The starting design is a 71-residue minibinder against the bacteriophage Gp15 protein from Pseudobutyrivibrio.

Target sequence, possibly one domain of the protein: MATTKARRTNERFYDAYLDFDCQLCELLGVEKDGVQAYRMRMKEAWYEAKELIPEWESIDQRLEVIRERYQVLKQGKSKFDDVHGKDEDVVWIQIFRERLDAQADPLAKYSKLSFEKKKKDKGIFQKLGKLFK

Starting binder: PSLEDLLYAAVAEYPDDPGAAADLFAVFTVQWLKDNGLSDDPEDMDEEAYERAIEEMLRVLREYRELLQAQ

Backbone model:
């Protein structure tokens, strides 16, 4: 057995990732691969959001890394002996899930900023319309 | 330092960005786990202690959930 700790860490990661991916599927209304769906939403807004939310790129990179690790582990139980998982990734996932529940994740932040801008712009237009029409 | 102390330290570093504070808290929590019994030696880890430590981390973060939602 390569390491008992390494295998147990990979099992904790795999379970945490599955719960996390399921949470994202429910949030985004997709049937599977919720992590990738979240990343695709981040890419759709990339240029504007990256300038407004400093963590945008680093979070996408982290989501890519943990998804790639999951894909390796998904290939079979023998991979649980070969992959050196880190409990840091399990901790990161659990904290990000709390951010999702609190609507403090990157997509939720971007949605709040976009909504506030549209509300401000609409108010200005309505005022101008009353003055000239 | 306690986990709550570490959360306050992370919030103090990013007072206007609770999301960044939560990410920094995750980094602090990993170090706290290493300082409080998480071992690189696979024979030394107490998995029940680790699970209790993760639960304590999540409890502390949920206490500050309202702050996270204010963003």

The binder's second and third helices lie against a helical stretch of the target that includes Val91, Ile95, Glu98 and Ala102. The loop between them and the start of helix 3 reach the target's basic Lys5, Arg8 and Arg12. All structures and binding effects described here are predicted by a model, not found by experiment.

## Mutant 1: L33V

What happens when L33V shortens a side chain in helix 2?

The mutant is less likely to bind, by the model, so the starting design remains the incumbent, the best so far. Leu33 only grazes target Val91, yet with valine the binder has no reliable placement. Valine's weaker preference for helices may matter more than that small contact.

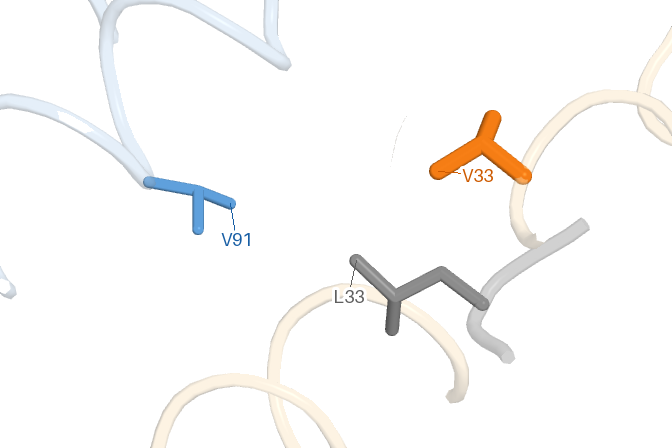
L33V near target Val91, with the old side chain in gray, the new one in orange and the target's residues in blue. These views use one predicted model apiece and draw its polar contacts as dashes; the text counts only contacts that most of the models share.

## Mutant 2: S39L

How does S39L, a hydrophobic edit in the loop, fare?

The model finds it more likely to bind, and it becomes the incumbent. Ser39 brushes target Lys5, whereas Leu39 rests against target Asp87. The larger side chain probably gives the loop more surface to settle on.

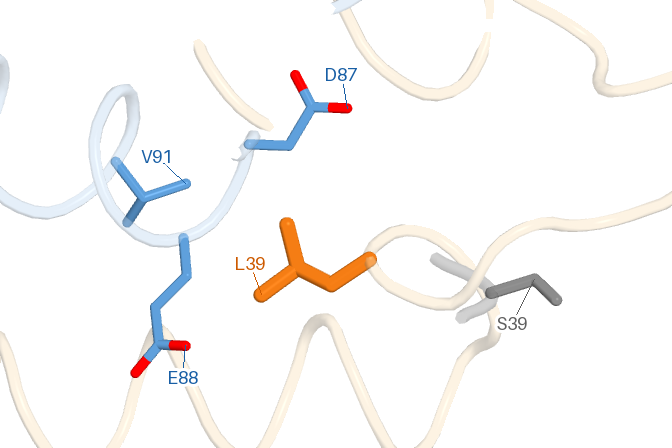
S39L beside target Asp87, Glu88 and Val91.

## Mutant 3: L58F

What does L58F do in helix 3?

Binding becomes far less likely in the model, and the edit is dropped. Leu58 lies against target Gln94 and Glu98, while phenylalanine leaves the binder's position uncertain. A rigid ring may be too bulky for this space.

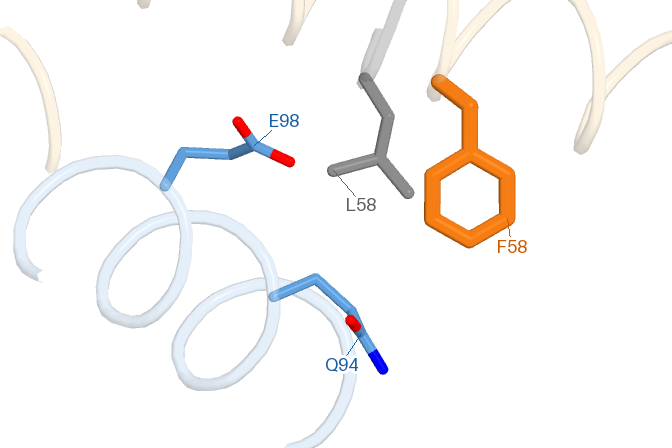
L58F with target Gln94 and Glu98.

## Mutant 4: Y50K

What follows when Y50K trades a ring for a positive charge?

This mutant is predicted to be much less likely to bind, so Tyr50 stays. The tyrosine, in helix 3, leans on target Arg12, and no dependable complex emerges with lysine. Losing the flat ring is a plausible cause, perhaps compounded by repulsion from the arginine.

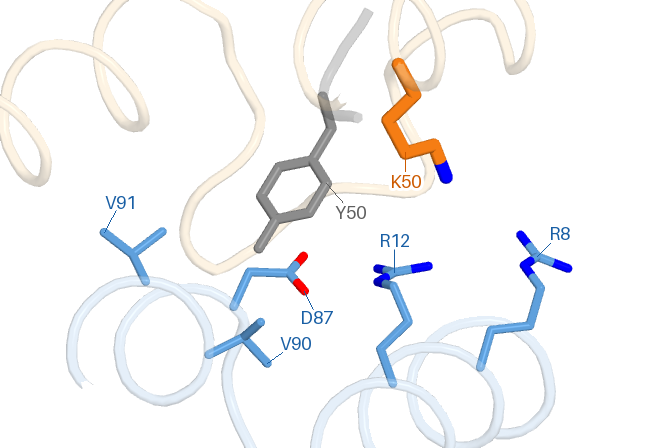
Y50K among target Arg8, Arg12, Asp87, Val90 and Val91.

## Mutant 5: P42N

How does the loop respond to P42N?

By the model, binding is about as likely as before, and the incumbent stands. Pro42 skims target Lys5, and Asn42 skims Lys5 and Arg8. Neither seems to contribute much to the interface.

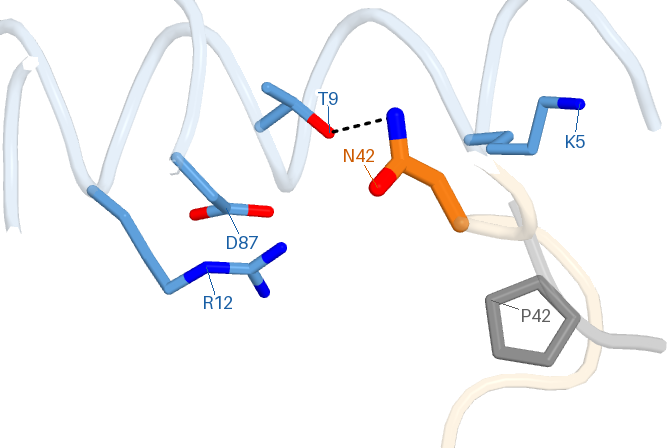
P42N near target Lys5, Thr9, Arg12 and Asp87.

## Mutant 6: D23K

What comes of reversing a charge in helix 2 with D23K?

The model makes this mutant far less likely to bind, and it is set aside. Asp23 has no persistent target contact in the incumbent, so its contacts do not explain why the mutant cannot be placed reliably. It does pair with target Arg99 in the starting design, hinting that lysine could be repelled there.

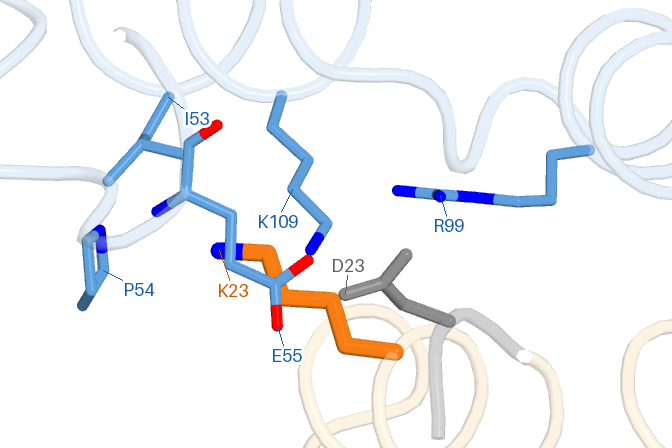
D23K with target Glu55, Arg99 and Lys109.

## Mutant 7: E47D

What is the effect of E47D, which shortens an acid in helix 3 by one carbon?

The mutant is far more likely to bind, by the model, and takes over as incumbent. Glu47 makes only glancing contact with target Arg8 and Arg12 in the previous incumbent, while Asp47 forms salt bridges with both. The shorter side chain appears to fit this basic patch better. Elsewhere, binder Leu58 and Arg65 lose their contacts with target Glu98.

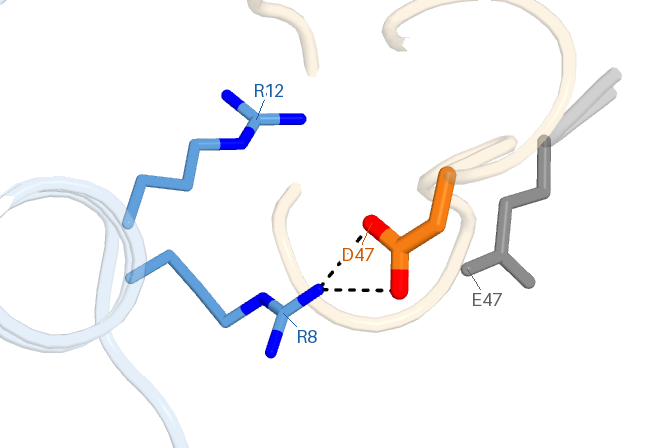
E47D beside target Arg8 and Arg12.

## Mutant 8: L39D

What if L39D puts an acid in the loop?

The predicted chance of binding hardly moves, and Leu39 is retained. Leucine sits against target Asp87, whereas aspartate just reaches Glu88. The binder also docks differently, which may offset the lost packing.

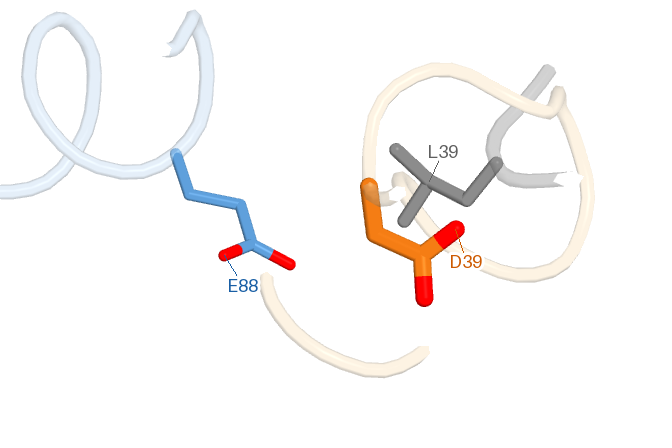
L39D near target Glu88.

## Mutant 9: Y50E

How does an acid do in place of the tyrosine, in Y50E?

It leaves the design much less likely to bind in the model, and is not kept. Tyr50's packing against target Arg12 gives way to an uncertain binding position. Glutamate could in principle pair with arginine, so opposite charge seems a poor substitute for the ring.

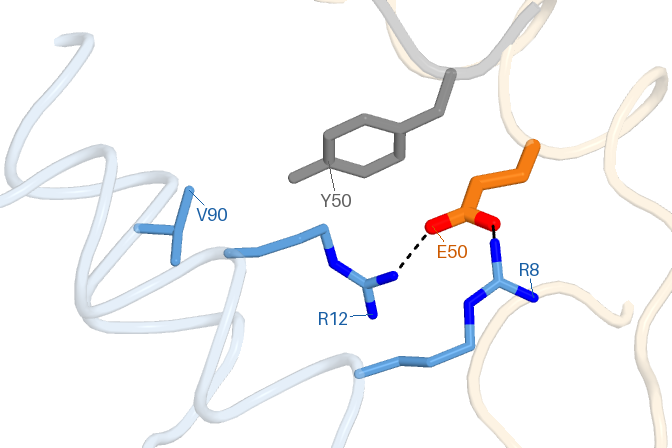
Y50E with target Arg8, Arg12 and Val90.

## Mutant 10: Y50R

What about Y50R, whose side chain ends in a flat, charged group?

Modelled binding is again far less likely, and the incumbent holds. Arginines can stack on each other, but replacing Tyr50 against target Arg12 yields no convincing complex. Flatness alone is apparently insufficient.

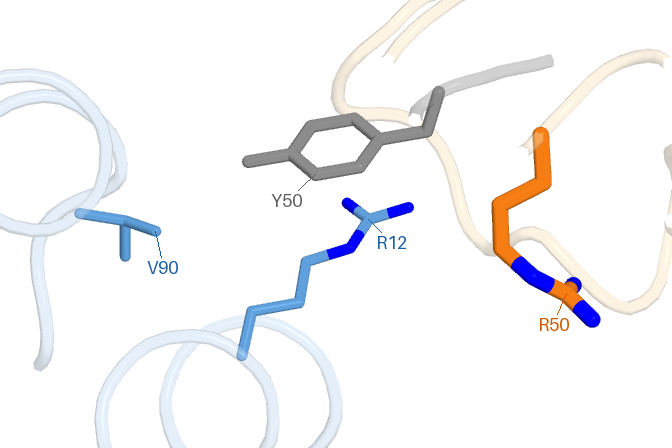
Y50R near target Arg12 and Val90.

## Mutant 11: Y50D

Where does a shorter acid, in Y50D, lead?

The model judges it far less likely to bind, so it is discarded. Unlike tyrosine, Asp50 keeps no stable hold on the target, and the binder shifts. Binder Ala26, Asp47 and Ile54 lose contacts with target Val91, Arg12 and Gln94, respectively. Binder Arg65 gains salt bridges to Glu98 and Asp101, and binder Gln69 meets Ala102, but these evidently do not compensate.

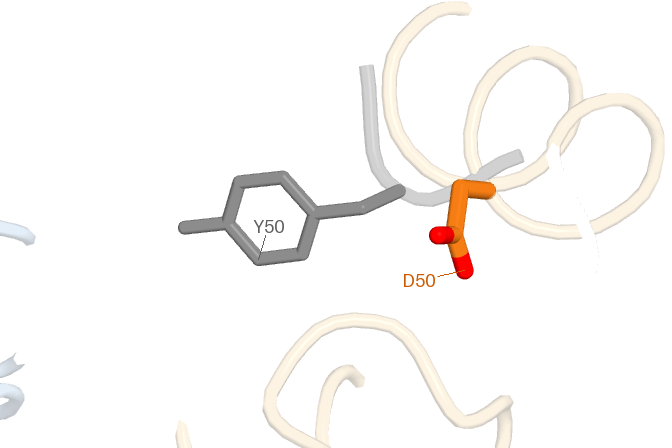
Y50D, with no target residue near enough to be drawn.

## Mutant 12: F25K

What does F25K change in helix 2?

Binding is predicted to be much less likely, and Phe25 stays. Its ring nestles against target Ile95, while the lysine mutant finds no trustworthy placement. Burying a charge against that hydrophobic side chain is probably costly.

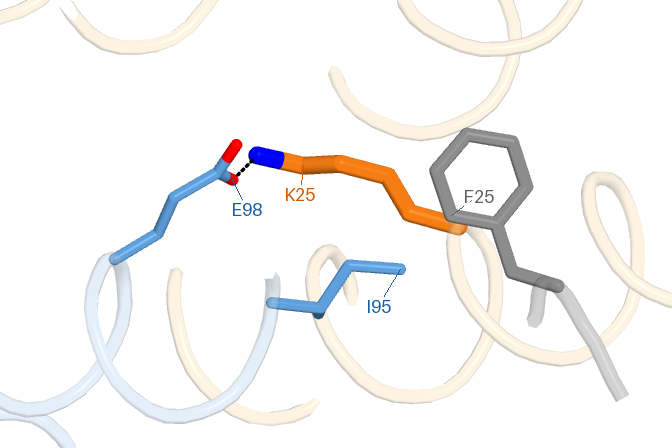
F25K beside target Ile95 and Glu98.

## Mutant 13: A22Y

How does helix 2 take the much larger side chain of A22Y?

The mutant is more likely to bind, by the model, and is the new incumbent. Ala22 scarcely reaches target Trp92 and Ile95, but Tyr22 spreads across Ile95, Glu98, Arg99, Ala102 and Ala104, plausibly filling unused space.

The binder also shifts. Its Asp17 and Asp23 form salt bridges with target Lys109 and Arg99, and its Asp40 backbone hydrogen-bonds to Asp87. Asp17 escapes the like charge of target Glu55, while the binder gives up a hydrogen bond from Gly19 to Glu55 and a salt bridge from Asp23 to target Arg62.

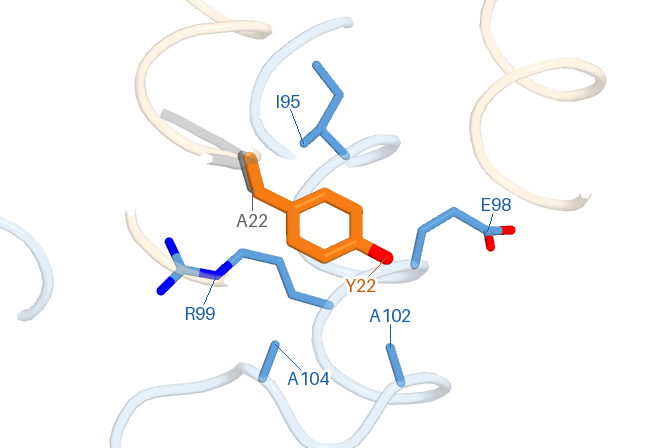
A22Y among target Ile95, Glu98, Arg99, Ala102 and Ala104.

## Mutant 14: E51D

What results from shortening another helix 3 acid with E51D?

The model sees little difference in the likelihood of binding, so Glu51 remains. It has no lasting target contact, and Asp51 only brushes Arg12. Binder Asp47 gains contacts with target Arg8 and Arg12 as binder Asp40 and Asp41 lose hydrogen bonds to Asp87 and Thr9, perhaps an even trade.

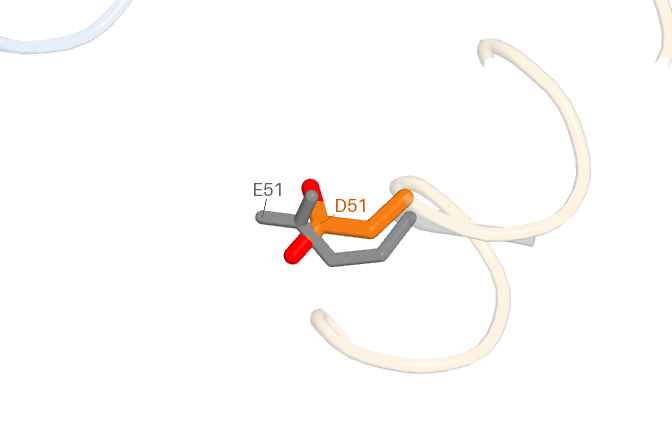
E51D, with no target residue close enough to show.

## Mutant 15: D47F

What happens when D47F replaces a charge with a ring?

The mutant is about as likely to bind, by the model, and Asp47 is kept. Packing against target Arg8 replaces the salt bridge to it, suggesting that either interaction can serve. Binder Tyr22 and Asp41 lose packing against target Glu98 and Thr9, and binder Asp17 nears Glu55 again.

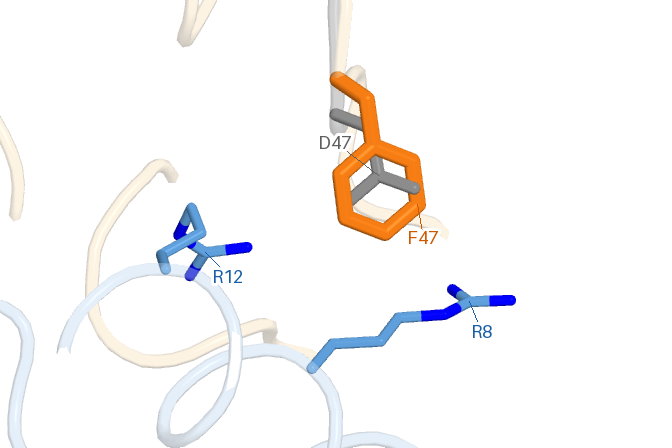
D47F with target Arg8 and Arg12.

## Mutant 16: R62K

Does R62K, in the binder's helix 3, make a difference?

The computed likelihood of binding is essentially unchanged, as is the incumbent. Both side chains are positive and only graze target Glu98, which probably makes them interchangeable.

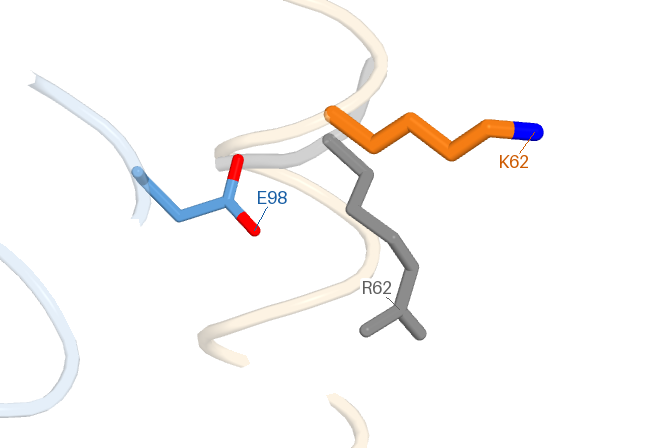
R62K near target Glu98.

## Mutant 17: L39D

How does L39D fare now that Tyr22 is present?

This time the model finds it less likely to bind, and leucine stays. Packing against target Asp87 dwindles to a light touch between two acids. Binder Asp40 trades a hydrogen bond to Asp87 for packing, and binder Asp41 loses contacts with Lys5 and Thr9, although Asp47 gains some with Arg8 and Arg12. The cost of this edit seems to depend on how the rest of the binder sits.

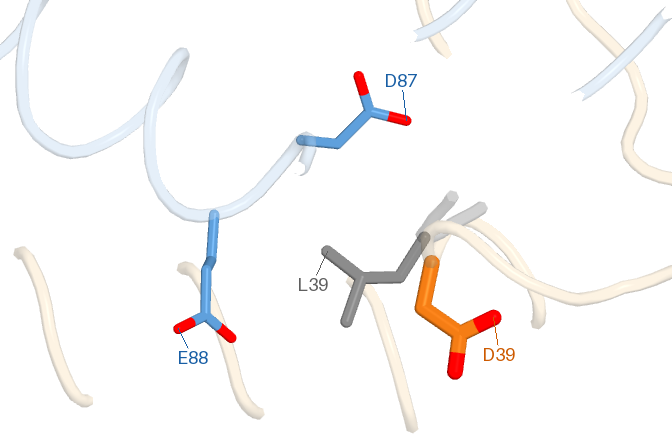
L39D beside target Asp87 and Glu88.

## What this target wants

The best design carries A22Y, S39L and E47D. By the model it is far more likely to bind than the starting design, and its interface is predicted with confidence.

Final binder: PSLEDLLYAAVAEYPDDPGAAYDLFAVFTVQWLKDNGLLDDPEDMDDEAYERAIEEMLRVLREYRELLQAQ

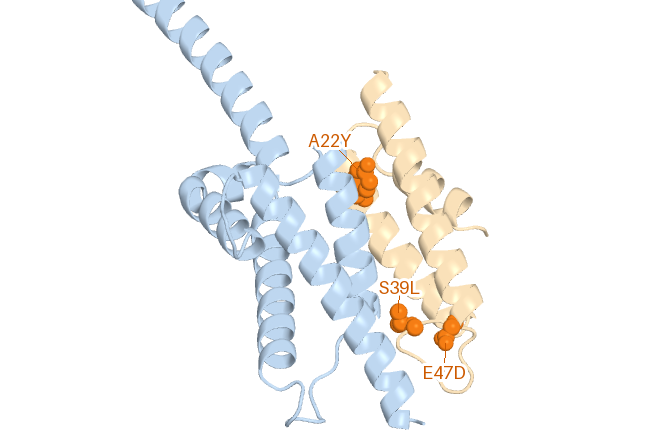
The final complex, with the target in pale blue, the binder in pale orange and the side chains of A22Y, S39L and E47D as orange spheres.

The predictions favor a binder that covers target Val91 and Ile95 with largely nonpolar surface, supplied here by Tyr22, Phe25, Thr29, Val30, Met57 and Leu61. They also favor tyrosine at binder position 50 against target Arg12, and leucine at 39 against Asp87. At 47, facing target Arg8, aspartate does much better than glutamate, though phenylalanine serves about as well as aspartate. Around this core, binder Asp17, Asp23, Asp41 and Arg65 pair with target Lys109, Arg99, Arg12 and Glu98, respectively.

The edits tried at binder positions 42, 51 and 62 matter little. The predictions argue against a charge of either sign at 50, lysine at 23 or 25, phenylalanine at 58, valine at 33 and, once Tyr22 is present, aspartate at 39.